# Nanobody variants against a YdhG-like domain

A loop tyrosine, surrounded by the binder's framework and all three CDRs, dominates this site on a YdhG-like domain-containing protein from Actinomycetes. The binder is a 118-residue nanobody (VHH).

Target sequence: MSEKTMTVNEYLDGVDPDFRTELERIRKLVIELVPSVEESMSYRMPTLKYKDRALVYFTASKKHMSFYPSSWAIDEFKDRLQGYKTSAHAIQFTLDKPLPTELIEDLVLFHKRQIDEDRH

Starting binder: EVQLVESGGRLVRTGGSLRLSCAASGSTISNYDDGWFRQAPGKEREVVAVILDGLGAIWHADFVKGRFTISRDNAKNTVYLQMNSLKPEDTAVYYCVAERESTNEMYWGQGTQVTVSS

All structures, and all effects of changes on binding, are computed rather than measured. Numbering is sequential along each chain, not by an antibody scheme, and residues are the binder's unless assigned to the target.

Beyond that tyrosine, target Y43, CDR2 covers target Y57, Y68, S71 and H89, while CDR3 meets target S40, S42 and K49. Each mutant is built on and compared with the reference, the best design so far.

## CDR1 and the edges of the site

G35A adds a methyl group in CDR1, where the glycine backbone hydrogen-bonds to target Y43. Per the model, the change probably impairs recognition severely. No reliable binding mode emerges, perhaps because there is no room for a side chain so near the tyrosine.

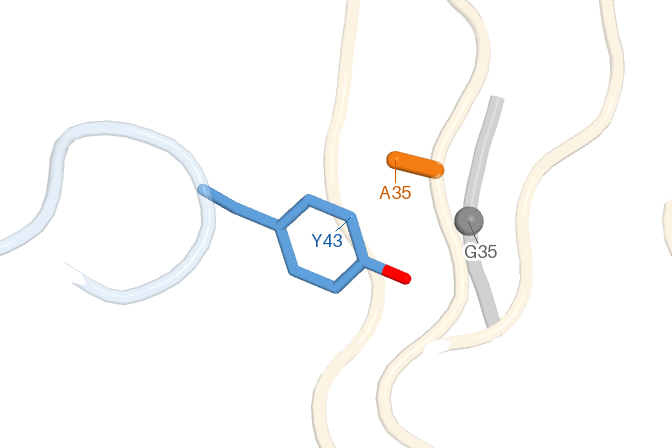
G35A beside target Y43, with the old residue in gray, the new in orange and the target in blue. Only one of the repeated predictions is pictured each time, with dashes for its possible hydrogen bonds; the text goes by what most predictions agree on, which may be fewer bonds.

D53I replaces a CDR2 aspartate that only grazes target W72. With this change, the target is predicted to be held more tightly, and the mutant becomes the reference. Isoleucine has equally little contact with W72, so the contacts do not explain the gain.

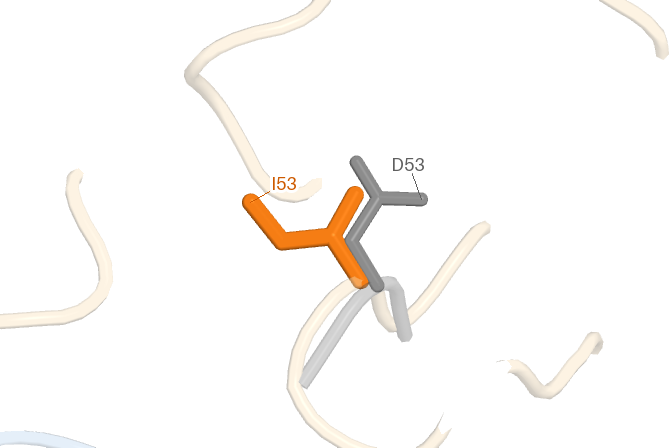
D53I, with no target residue near enough to be drawn.

S102I alters a CDR3 serine that rests against target D52 and hydrogen-bonds through its backbone to target K49. Assuming the binder acquires it, the complex is expected to be far less stable. The mutant cannot be placed with confidence, which suggests that a bulky hydrophobic group fits poorly at this charged patch.

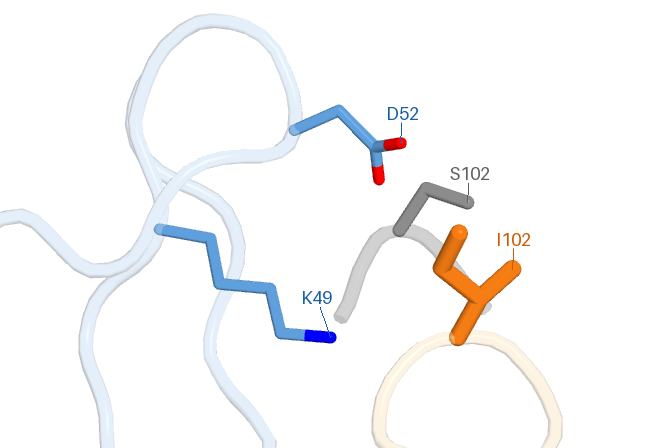
S102I with target K49 and D52.

## Side chains of CDR2 and CDR3

L55I reshapes a CDR2 leucine that lies against target A54, Y57 and S70, its backbone bonded to target S71. The variant shows improved predicted binding and is carried forward. Isoleucine keeps those contacts and also reaches target Y68, so branching nearer the backbone may fill this partly aromatic surface better.

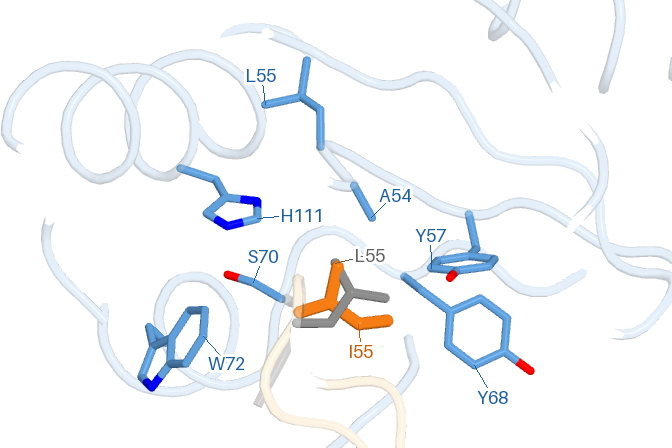
Binder change L55I among target A54, L55, Y57, Y68, S70, W72 and H111.

M106Y puts a ring in place of a CDR3 methionine touching target Y43. Predicted affinity is roughly maintained, and the reference keeps methionine. The new tyrosine preserves the contact and adds a hydrogen bond to the target Y43 backbone, which may only repay the cost of displacing water.

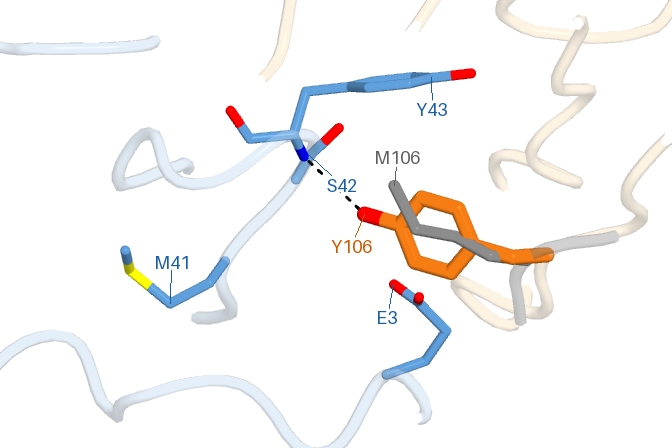
M106Y with target E3, M41, S42 and Y43.

E99R reverses the charge of a CDR3 glutamate that hydrogen-bonds to target S42 and lies along target S42 and Y43. According to the model, recognition probably suffers greatly. No dependable complex is obtained. Arginine is longer and donates hydrogen bonds where glutamate accepts them, either of which could matter.

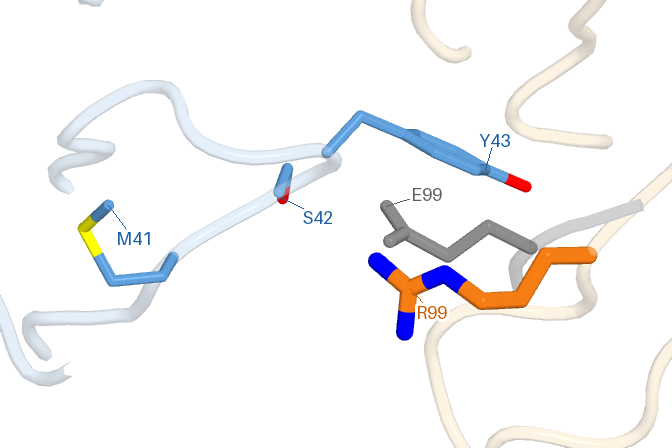
E99R with target M41, S42 and Y43.

L52I moves the branch point of a CDR2 leucine that leans on target Y57. Should it be adopted, the target is expected to be held much more weakly. The model finds no convincing arrangement. Since the two residues match in size and are both hydrophobic, shape is the likely cause.

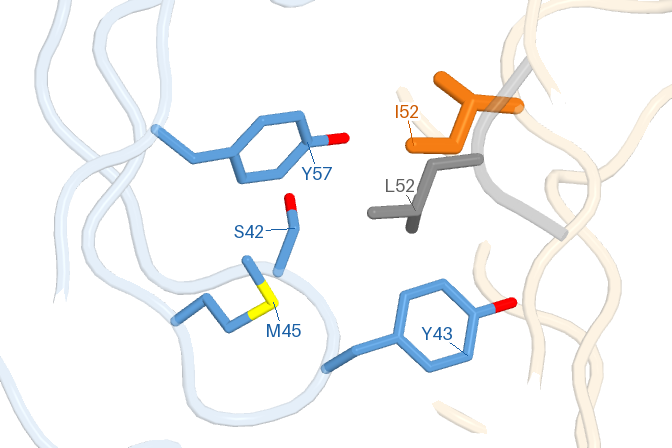
L52I with target S42, Y43, M45 and Y57.

L52R gives the same position, against target Y57, a long, charged side chain. The resulting complex is predicted to be far less stable. Arginine hydrogen-bonds to target S42 but leaves target Y57. In addition, G54 loses its bond to target H111, and I55 parts from target A54 and Y57. Leucine thus appears to help seat the neighboring stretch of CDR2.

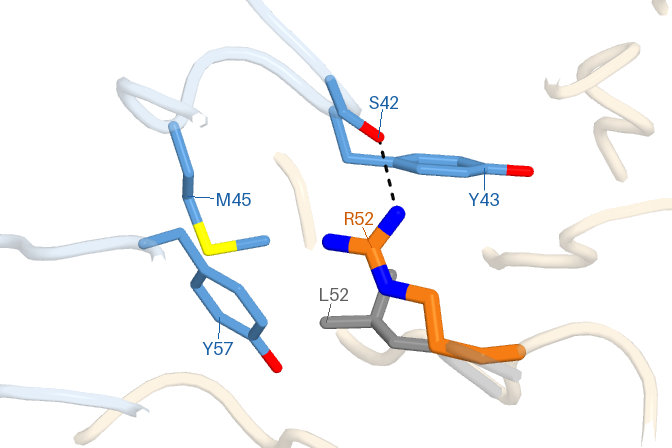
L52R with target S42, Y43, M45 and Y57.

I55M lengthens the residue that contacts target A54, Y57, Y68 and S70 and bonds to target S71. The variant shows sharply reduced predicted binding. Its placement is uncertain, but flexible, unbranched methionine may fit this surface less well than the more compact leucine or isoleucine.

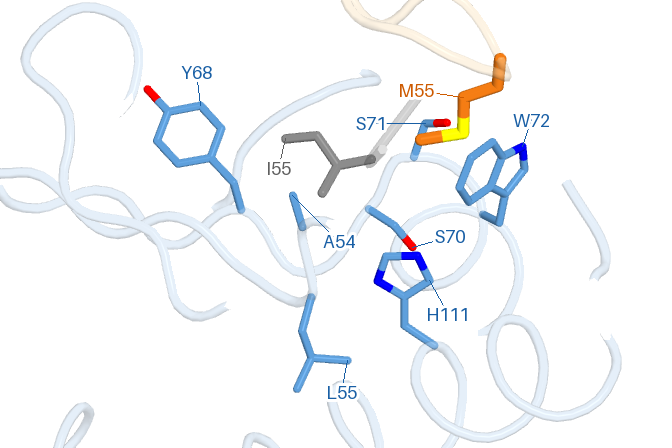
I55M laid onto the earlier design's pose, with target A54, L55, Y68, S70, S71, W72 and H111.

G56N and S102A come together. In CDR2, G56 bonds through its backbone to target S71, while in CDR3, S102 meets target K49 and D52. Predicted affinity increases, and both changes enter the reference. N56 keeps the backbone bond, adds one to target H89, and uses its side chain to hydrogen-bond to target S71 and touch target S71 and W72. A102 retains the serine's contacts. The new interactions lie at position 56, but neither change is tested alone, so the credit cannot be assigned.

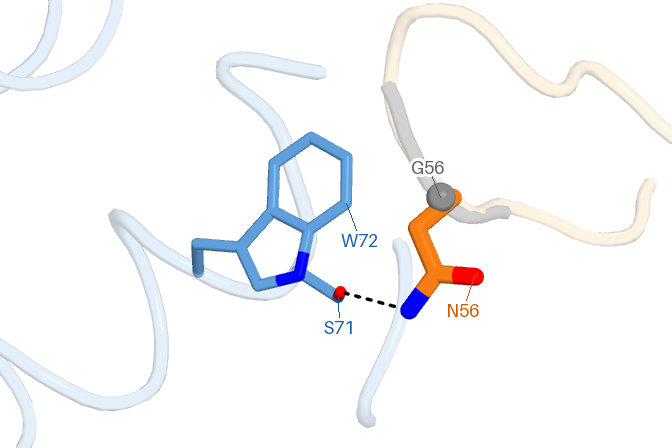
G56N with target S71 and W72.

L52G removes the side chain resting on target Y57, while I55L restores leucine where isoleucine contacts target A54, Y57, Y68 and S70. Per the model, the pair probably impairs recognition severely. No trustworthy structure results. Leucine at 55 is already the less favored isomer, and glycine at 52 plausibly leaves a gap and loosens the loop, though their shares are unknown.

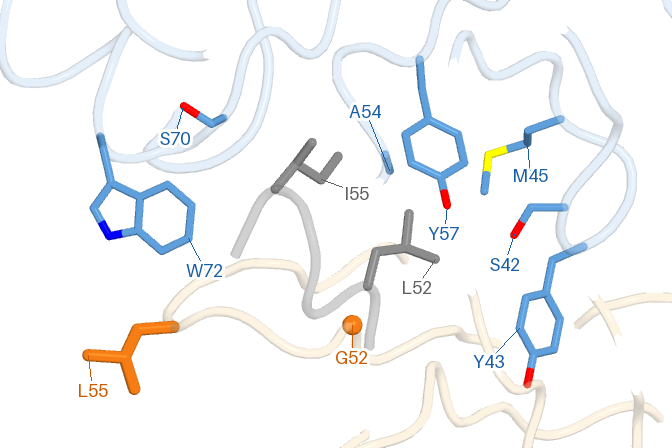
L52G and I55L laid onto the earlier design's pose, with target S42, Y43, M45, A54, Y57, S70 and W72.

## The surroundings of target Y43 and the adjoining CDR2

D33N neutralizes a CDR1 aspartate whose backbone hydrogen-bonds to target Y43. With this change, the target is predicted to be held more tightly, and the mutant becomes the reference. N33 keeps the bond, and E99 gains one to the target Y43 backbone. Removing a nearby negative charge may let the glutamate settle more favorably.

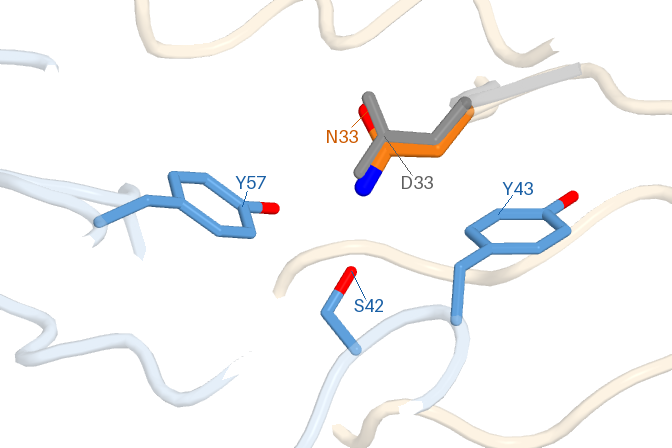
D33N with target S42, Y43 and Y57.

E99N shortens and neutralizes that glutamate, which now touches and hydrogen-bonds to both target S42 and Y43. Assuming the binder acquires it, the complex is expected to be less stable. Asparagine still bonds to target S42 and touches target Y43, but loses the bond to the tyrosine's backbone. Although L52, N56 and E101 gain contacts, A102 and N104 lose their bonds to target K49, and N104 also releases target S40. Glutamate's reach or charge may help position the rest of CDR3.

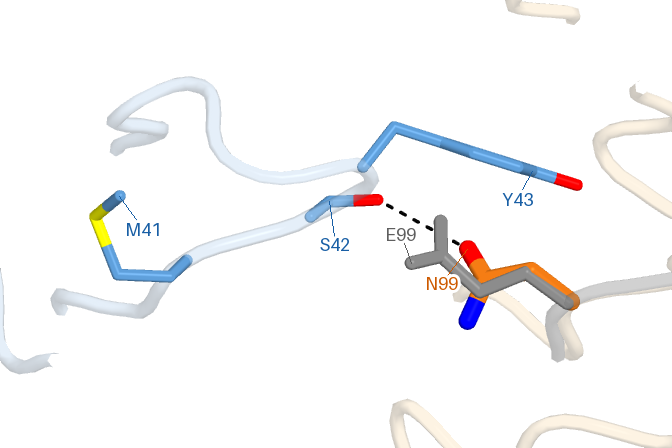
E99N with target M41, S42 and Y43.

W59E replaces a CDR2 tryptophan lying on target M45 and Y68, and E99D shortens the glutamate at target S42 and Y43. The double variant shows greatly reduced predicted binding. E59 touches target Y68 and bonds to target H89 but leaves target M45, while D99 bonds to target Y43 and no longer reaches target S42. Among other shifts, N56 loses its backbone bond to target S71. Lost hydrophobic coverage and shorter reach could both contribute.

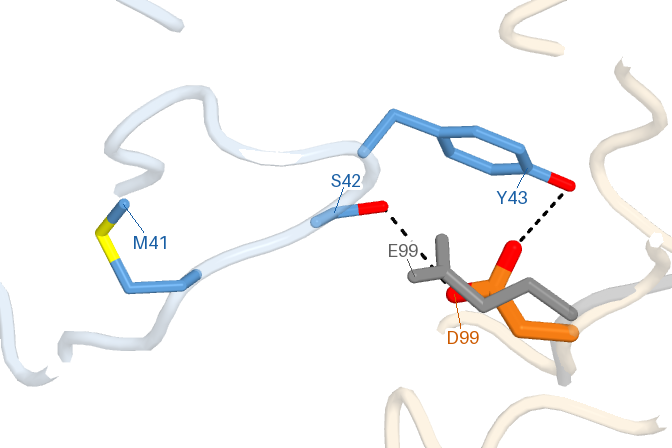
E99D with target M41, S42 and Y43.

G54D and I55T alter adjacent CDR2 residues: a glycine whose backbone bonds to target R53 and H111, and the isoleucine against target A54, Y57, Y68 and S70. Predicted affinity decreases steeply relative to the reference. The complex is too uncertain for contacts to be read. Aspartate may strain a turn suited to glycine, and threonine offers less hydrophobic surface, but the effects cannot be separated.

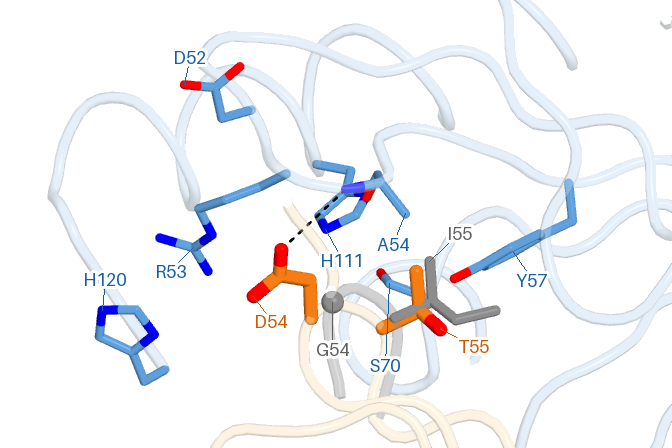
G54D and I55T with target D52, R53, A54, Y57, S70, H111 and H120.

D34L replaces a CDR1 aspartate in marginal contact with target Y43. Per the model, the change probably impairs recognition. Leucine also only brushes the tyrosine, leaving the loss unexplained by interface contacts.

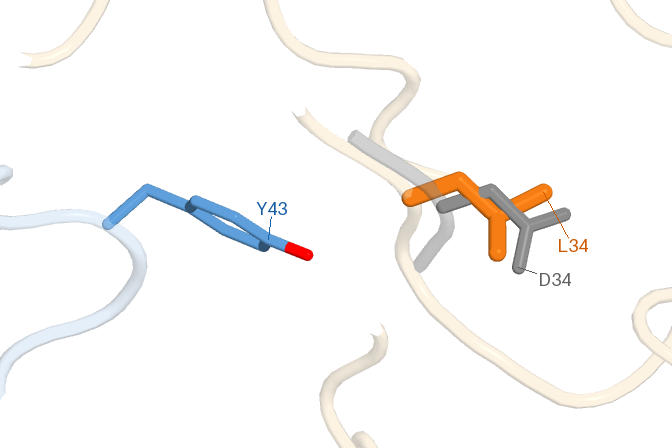
D34L with target Y43.

E99K substitutes lysine for the glutamate bonded to target S42 and the target Y43 backbone. Should it be adopted, the target is expected to be held far more weakly. Lysine touches the tyrosine but makes neither bond. Despite added packing by L52 and E101, G35 and V47 lose target Y43, and R45 loses its bond to target R44. As with arginine, a long cationic side chain seems to disturb how the target loop is seated.

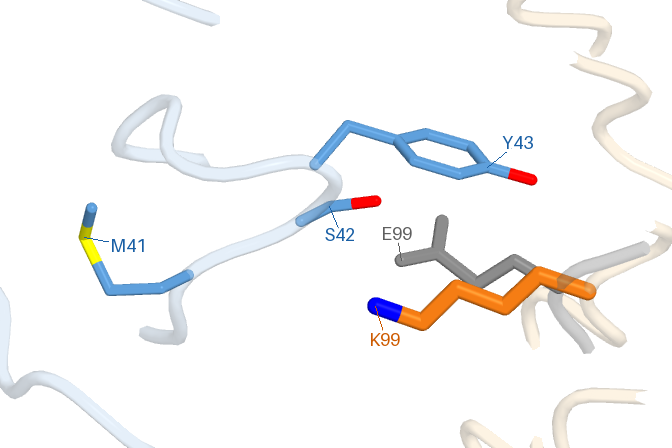
E99K with target M41, S42 and Y43.

## The interface as a whole

The best design carries D33N, D53I, L55I, G56N and S102A. It is predicted to bind far better than the start, and its interface is modelled with confidence.

Final binder: EVQLVESGGRLVRTGGSLRLSCAASGSTISNYNDGWFRQAPGKEREVVAVILIGINAIWHADFVKGRFTISRDNAKNTVYLQMNSLKPEDTAVYYCVAEREATNEMYWGQGTQVTVSS

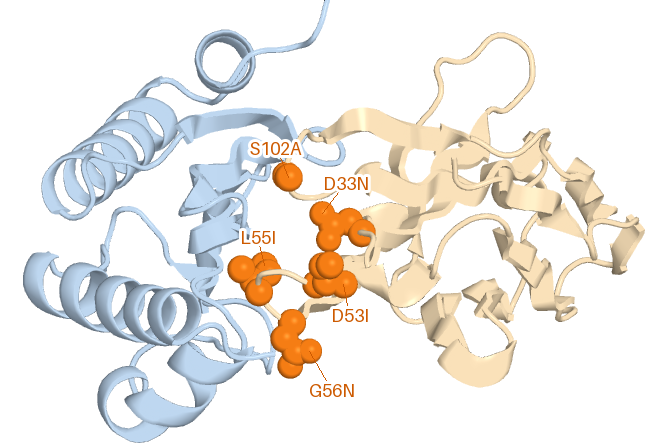
The final complex, with the target in pale blue, the binder in pale orange and side chains that differ from the start as orange spheres.

The predictions favor a close enclosure of target Y43, formed by F37, V47, V50, V97 and M106, with backbone bonds from positions 33, 35 and 97. Glycine is preferred at 35, asparagine over aspartate at 33, and aspartate over leucine at 34, while 106 accepts methionine or tyrosine. At 99, glutamate spans target S42 and Y43 and outranks every alternative tried.

In CDR2, they favor precisely shaped hydrophobic residues against target Y57 and Y68: leucine at 52 and isoleucine at 55. Isoleucine is also preferred to aspartate at the peripheral position 53. Support for G54, N56, W59 and, in CDR3, A102 comes only from paired changes.

The predictions argue against added bulk at 35 or 102, a positive or shorter side chain at 99, altered branching or charge at 52, and methionine at 55.